# Minibinder variants against a cupin type-2 domain-containing protein from Bacilli

Target sequence: MIEKDLNQSTIFPIGEKIDNDYFVGDAYLSMLTTQSNPIGNVTFAPNARNNWHTHEGGQILLVIGGEGYYQEEGKVAQRLKAGDVVEIAAGIKHWHGAASDSWFVHLAIVRDPSKGDTTWLEPVSESQYQEANQSK

Starting binder: QNDDFTEEDREALEIFERIMEMAARVVESEDLLEQLFDLIREEAMPFFKNPDARRRFERMLRRFRRR

Computed backbone of the complex, before any changes:
Amino acid sequence: MIEKDLNQSTIFPIGEKIDNDYFVGDAYLSMLTTQSNPIGNVTFAPNARNNWHTHEGGQILLVIGGEGYYQEEGKVAQRLKAGDVVEIAAGIKHWHGAASDSWFVHLAIVRDPSKGDTTWLEPVSESQYQEANQSK
Amino acid sequence: QNDDFTEEDREALEIFERIMEMAARVVESEDLLEQLFDLIREEAMPFFKNPDARRRFERMLRRFRRR
Repeated sequence: MIEKDLNQSTIFPIGEKIDNDYFVGDAYLSMLTTQSNPIGNVTFAPNARNNWHTHEGGQILLVIGGEGYYQEEGKVAQRLKAGDVVEIAAGIKHWHGAASDSWFVHLAIVRDPSKGDTTWLEPVSESQYQEANQSK
Repeated sequence: QNDDFTEEDREALEIFERIMEMAARVVESEDLLEQLFDLIREEAMPFFKNPDARRRFERMLRRFRRR
């Protein structure tokens, strides 16, 4: 039910469309707080995903809507759904984004902001993305 | 009256409860957790137009804020 209302910002504000080179497809960000540990609400349209990246301070994803993927370099992609939690260790190269058939919404919490910002790397290629979507 | 919850209200309450449970388990900073709960309350309250759903949400939130 909540999935059907994701593009209408059903729980948290959808925010502004992300306009940078670190995302493929349509994604949106609302910074819910920037003091202490930044917390953002991130919304991905179907097929949208961020580039490969690392967080020196680590990150926590709380999935609140839709379905998407999380993948660490060298591992099989993990399909995520509302209610799932991902704890991302410092320095681990990974990406996340929507499944090809669903919007995807998650909170992103920076675990230790004193360690600096995201290090963005290369885009997730279409072939890498399609391979991830074969995970159950 | 207390059974006026829409299916959407019930599902949202369940999702909020799960989110707060997951956050409380993994967020170690009490200050950050309180900030997150304040944020959730501020964003969620206008969502619940049914008074019973709103009261249920507020009770749920209070339970998570106690230690």

All structures and changes in binding described here come from prediction, not experiment.

## Variant 1: E11R/A12L/I15G

In the binder's first helix, E11 and A12 make no lasting contact with the target, while I15 grazes target I11, I64 and A82. How does the starting design respond to E11R/A12L/I15G?

Prediction: The variant ranks worse, so the starting design remains the current lead. No reliable binding pose emerges, leaving no contacts to explain the loss or assign it to one swap.

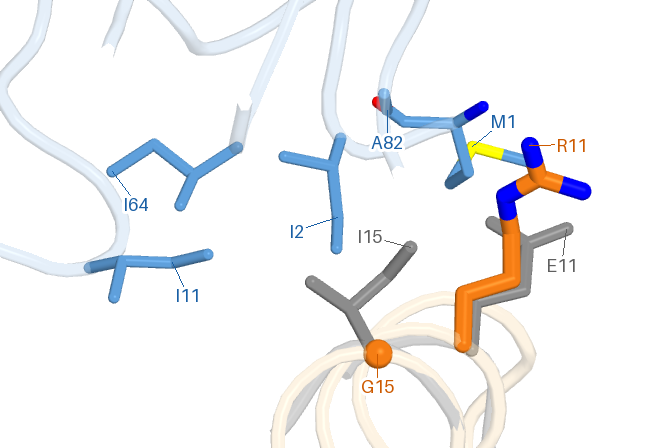
E11R and I15G, overlaid on the earlier pose with target I11, I64 and A82; old side chains are gray, new ones orange and target residues blue. Each close-up shows one of several predicted models, with close polar atoms joined by dashes; the text counts only contacts that most of the models share.

## Variant 2: F16Y/Q35N/F47I

Binder F16 rests against target I11. In the second helix, Q35 brushes target Q35 and S36, and F47 brushes target T10. What follows from F16Y/Q35N/F47I?

Prediction: The set is computed to be unfavorable and is dropped. The binder's placement becomes uncertain. Tyrosine's hydroxyl might sit poorly beside the nonpolar target I11, but the other swaps could also be responsible.

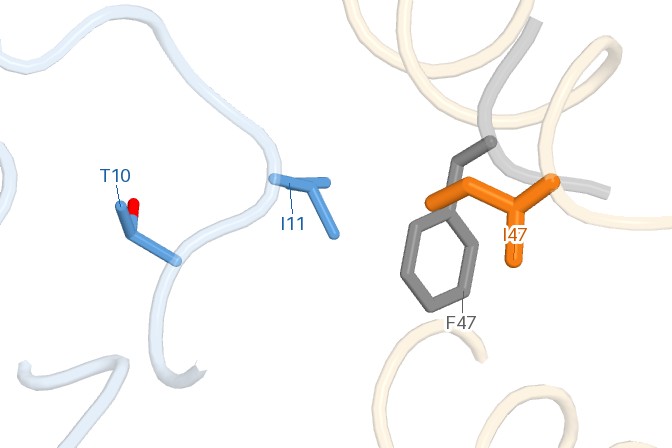
F47I, shown with target T10 and I11.

## Variant 3: E8L/E11Y/I19R

Binder E8 and E11 have no stable partner on the target, whereas I19, further along the first helix, lies against target I64. What does E8L/E11Y/I19R do?

Prediction: Predicted affinity is much lower, and the current lead stays. The complex cannot be modelled with confidence. I19R is the likeliest cause, since it puts a charge where two hydrocarbon side chains met.

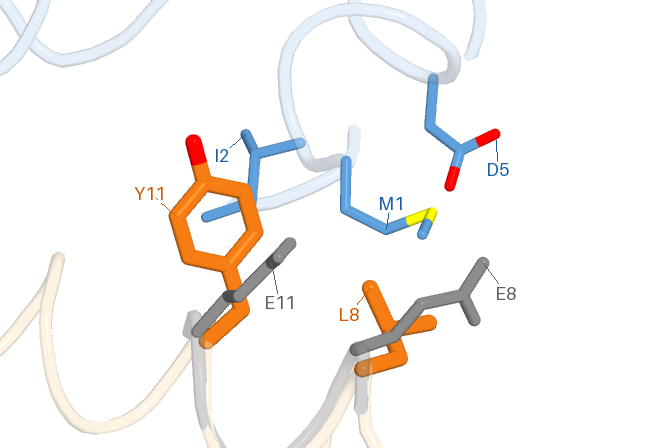
E11Y and E8L, overlaid on the earlier pose with target M1, I2 and D5.

## Variant 4: I40L

I40, in the binder's second helix, leans on the ring of target F12. Does moving its side-chain branch with I40L matter?

Prediction: The swap is predicted to be neutral and is not kept. Leucine still meets F12, although binder L36 loses its packing with target I39. Either isomer appears able to supply the nonpolar surface this ring needs.

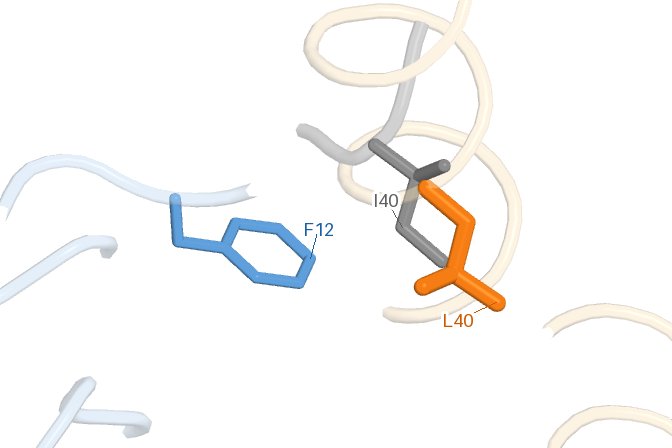
I40L, shown with target F12.

## Variant 5: R18L

Binder R18, in the first helix, lies over target G83. How does R18L, which removes its charge, compare?

Prediction: It comes out ahead in the prediction and becomes the current lead. Leucine covers target A82 as well as G83, though binder L36 again loses its packing with target I39. Alanine and glycine offer no side-chain charge for arginine to pair with, so a compact nonpolar group probably suits this patch better.

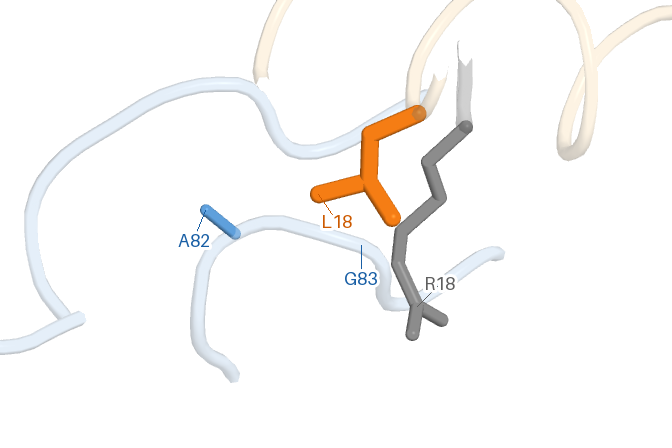
R18L, shown with target A82 and G83.

## Variant 6: E11A

Binder E11 sits in the first helix without engaging the target. What is the effect of trimming it with E11A?

Prediction: Predicted affinity is essentially unchanged, and E11 stays. Alanine makes no lasting contact either, which suggests that the glutamate's charge contributes little.

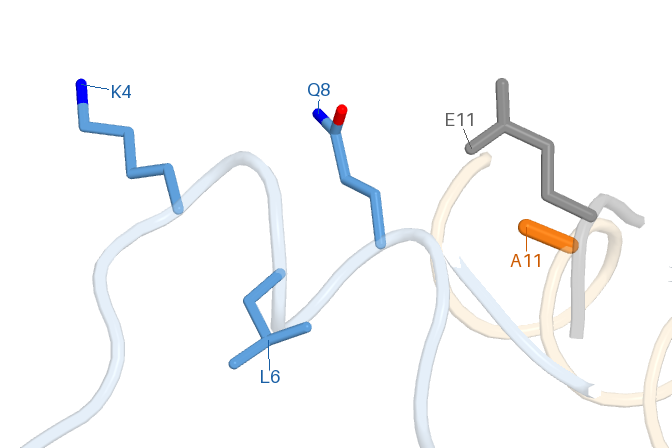
E11A, shown with target K4, L6 and Q8.

## Variant 7: T6S/A24R/Q35L

Binder T6, in a loop, and A24, in the first helix, lack regular target contacts. In the current lead, binder Q35 hydrogen-bonds to the backbone of target N37. How does T6S/A24R/Q35L fare?

Prediction: The combination is predicted to be beneficial and is carried forward. L35 gives up the hydrogen bond but nestles against target T33, N37 and I39, while S6 and R24 remain unengaged. Burying nonpolar surface may be worth more here than an exposed hydrogen bond, though Q35L is not tested alone.

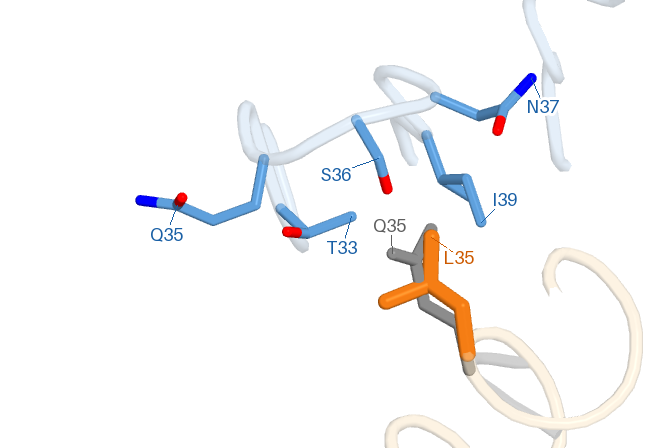
Q35L, shown with target T33, N37 and I39.

## Variant 8: E11T

Binder E11 still has no consistent target partner. Does E11T, bringing in a small, branched, polar residue, make a difference?

Prediction: The variant ranks about level with the current lead, which is retained. Threonine finds no partner either, consistent with position 11 lying outside the interface.

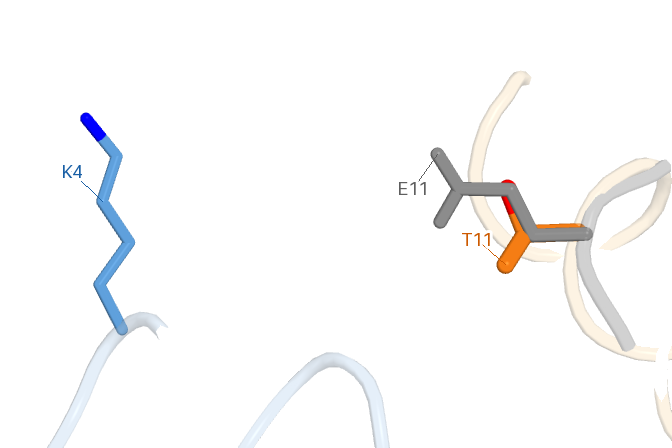
E11T, shown with target K4.

## Variant 9: M22F/L36W/L39F

Binder M22 spans target L62, V63, G83 and V85. In the second helix, L36 lightly touches target I39, L62, L107 and I109, and L39 presses against target L32, T33 and I39. What happens with the aromatic set M22F/L36W/L39F?

Prediction: The set is computed to be strongly unfavorable and is discarded. No dependable pose is found. These positions face the target's strands, where bulky, rigid rings may not fit, but their separate effects are unknown.

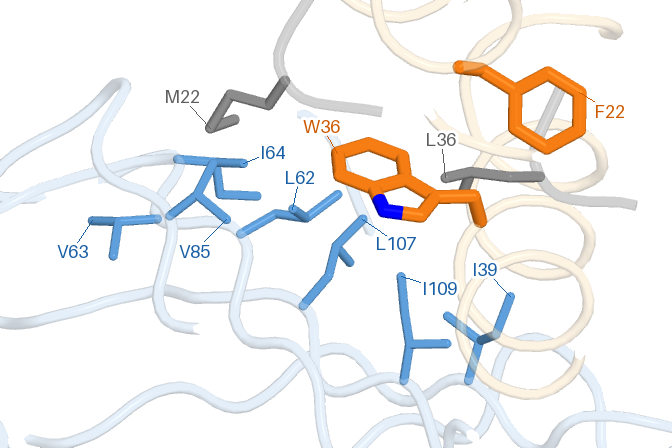
M22F and L36W, overlaid on the earlier pose with target I39, L62, V85, L107 and I109.

## Variant 10: F16V/L36Y/F47V

Binder F16 and F47 both contact target I11 in the current lead, and L36 skims target I39, L62, L107 and I109. Where does F16V/L36Y/F47V rank?

Prediction: It ranks far worse, so none of these swaps is kept. The model gives no trustworthy placement. Shrinking both phenylalanines could uncover target I11, while tyrosine could crowd a nonpolar patch and bury its hydroxyl there.

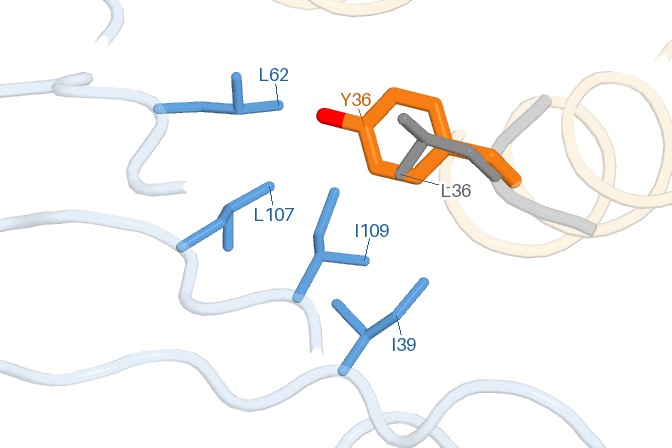
L36Y, shown with target I39, L62, L107 and I109.

## Variant 11: M22V/R25S

Binder M22 reaches across target L62, V63, G83 and V85, and R25, about a helical turn away, hydrogen-bonds to the backbone of target G83. What comes of shortening both with M22V/R25S?

Prediction: The pair is predicted to be strongly deleterious and is rejected. The binder shifts: V22 now meets target F12, and S25 makes no stable contact. Binder I15, L18 and V26 also lose their packing with target I11, A82 and I60, respectively. The two long side chains probably help hold the first helix in place.

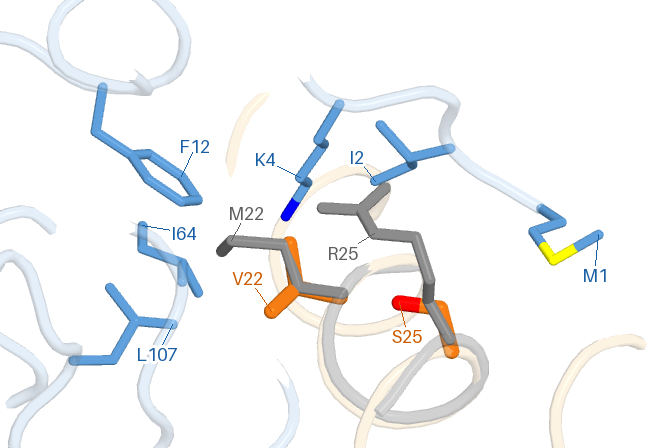
M22V and R25S, with the old binder overlaid on the new pose and target F12, I64 and L107 drawn.

## Variant 12: E43R/F48L

In the binder's second helix, E43 lies against target F12, while F48 has no persistent target contact. What is the result of E43R/F48L?

Prediction: Predicted affinity is higher, making this the current lead. R43 contacts both F12 and P13 of the target, and L48 remains unengaged. Arginine's long chain and flat tip may cover these rings better than glutamate does, although F48L could contribute indirectly.

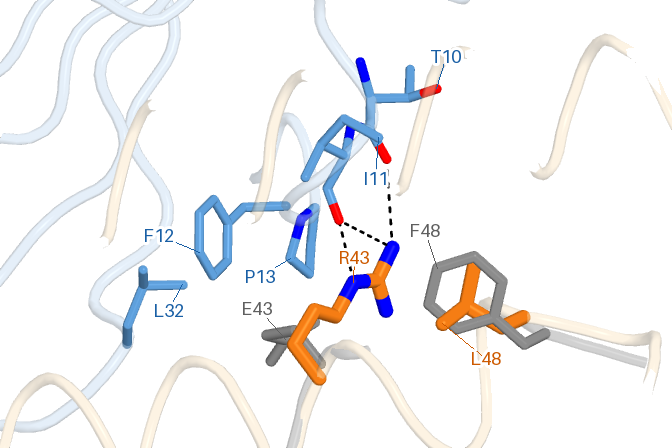
E43R and F48L, shown with target I11, F12 and P13.

## Variant 13: I15G/A23G/F47I

Binder I15 and F47 both sit against target I11, while A23, in the first helix, has no regular target partner. How does I15G/A23G/F47I compare with the current lead?

Prediction: It ranks better and takes over as the current lead. G15 only grazes target I11, and neither G23 nor I47 holds a contact, but binder I19 now reaches I11. Removing bulk may let I19 settle closer, though glycine usually destabilizes helices and the contacts explain the gain only partly. I15G and F47I each appeared in a losing set earlier, so a set's result need not apply to each member.

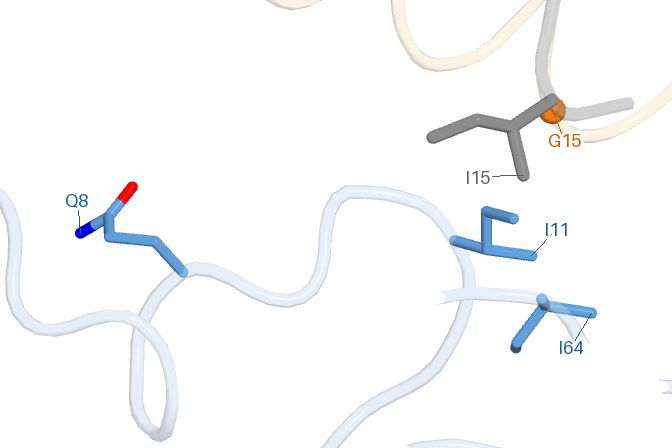
I15G, shown with target Q8, I11 and I64.

## Variant 14: L18F/I19S/L35F

Binder L18 covers target A82 and G83, I19 contacts target I11 and I64, and L35 meets target T33 and I39. What does L18F/I19S/L35F bring?

Prediction: The variant falls far behind in the prediction and is set aside. Its pose is too uncertain to interpret. Serine would remove nonpolar surface between the target's isoleucines, and either phenylalanine might be too large for a site that accepts leucine.

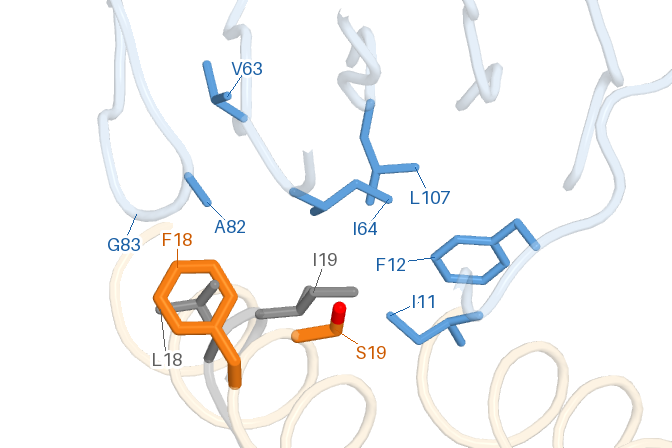
L18F and I19S, shown with target I11, I64, A82 and G83.

## Variant 15: R56V

R56 belongs to the binder's third helix and does not engage the target. Does R56V alter predicted binding?

Prediction: The swap is computed to be neutral, and R56 is retained. Valine makes no contact either, so this position is probably too remote to matter directly.

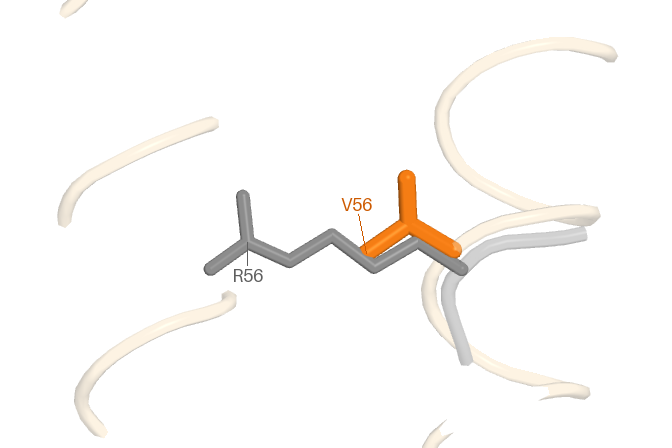
R56V, with no target residue close enough to be drawn.

## Variant 16: I19L/L39I/R43V

Binder I19 touches target I11 and I64, and L39 touches target L32, T33 and I39. Binder R43 lies along target I11, F12 and P13 and hydrogen-bonds to the I11 backbone. How does I19L/L39I/R43V perform?

Prediction: Predicted affinity is much lower, and the current lead stands. L19 leaves target I11 and contacts F12, I64 and L107, while binder I39 keeps the same partners. V43 retains only F12 and loses the hydrogen bond. A weaker hold on the target's I11–P13 loop is a plausible cause, shared between positions 19 and 43.

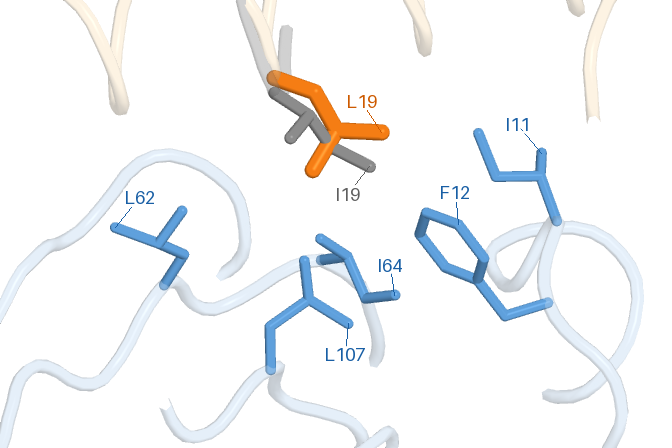
I19L, shown with target I11, F12, I64 and L107.

## Variant 17: M22L/V27Y/R43Y

Binder M22 contacts target L62, V63, G83 and V85, and V27, in a loop, brushes target I60. Binder R43 covers target I11, F12 and P13, with its hydrogen bond to the I11 backbone. What is the effect of M22L/V27Y/R43Y?

Prediction: The set is predicted to be strongly deleterious and is not adopted. Y27 reaches target I109, Y43 meets target F12, P13 and L32, and binder L35 picks up target N37. However, position 43 loses its packing and hydrogen bond with I11, L22 misses target V63, and binder L18 leaves target A82. The added contacts apparently cannot offset these losses.

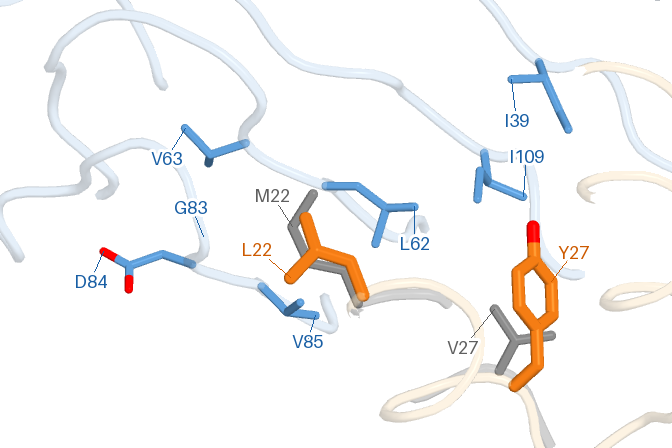
M22L and V27Y, shown with target L62, V63, G83, V85 and I109.

## Variant 18: E7P/E11A

Binder E7 and E11 lie early in the first helix, neither in regular contact with the target. What does E7P/E11A change?

Prediction: The variant ranks about the same, and the current lead is kept. Neither new residue engages the target. Proline is often tolerated at the start of a helix, which may explain its lack of effect.

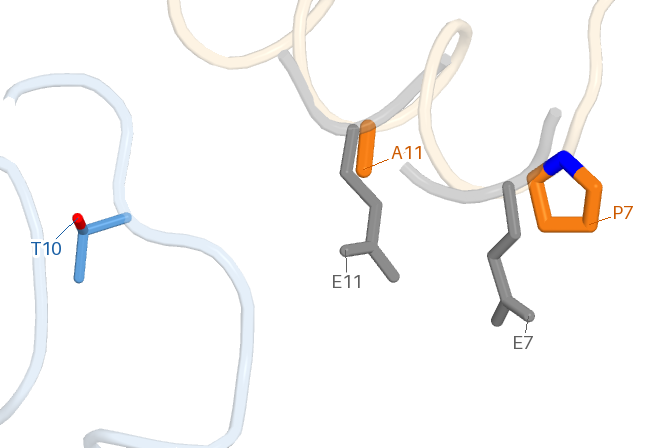
E11A and E7P, shown with target T10.

## The resulting design

Variant 13 is the best overall. It carries T6S/I15G/R18L/A23G/A24R/Q35L/E43R/F47I/F48L, ranks far better than the starting design and has a confidently predicted interface.

Final binder: QNDDFSEEDREALEGFELIMEMGRRVVESEDLLELLFDLIRERAMPILKNPDARRRFERMLRRFRRR

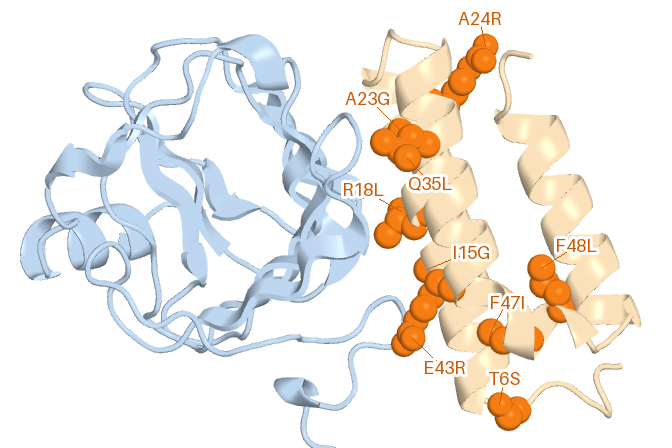
The whole final complex, with the target pale blue, the binder pale orange and side chains that differ from the start as orange spheres.

## What this target wants from a binder

The predictions favor two helices that lay mostly nonpolar side chains over the target's strands and neighboring loops. In the first helix, binder F16 and I19 meet target I11, with I19 also reaching I64. Leucine at 18 suits target A82 and G83, the only gain traced to a single swap. Flexible M22 spans target L62, V63, G83 and V85, R25 hydrogen-bonds to the G83 backbone, and V26 covers target I60, V85 and E87.

In the second helix, the predictions favor medium-sized aliphatic residues: binder L32 against target N37 and I109, L35 against target T33 and I39, and L39 against target L32, T33 and I39. Arginine at 43 offers both packing along target I11–P13 and a backbone hydrogen bond.

They disfavor sets that put a charged or polar residue at 19, replace M22, shorten R25, replace R43 with valine or tyrosine, or bring aromatic rings to 18, 35, 36 or 39. These warnings all rest on combined swaps, so none is isolated. The swaps E7P, E11A, E11T, I40L and R56V offer little predicted gain or loss.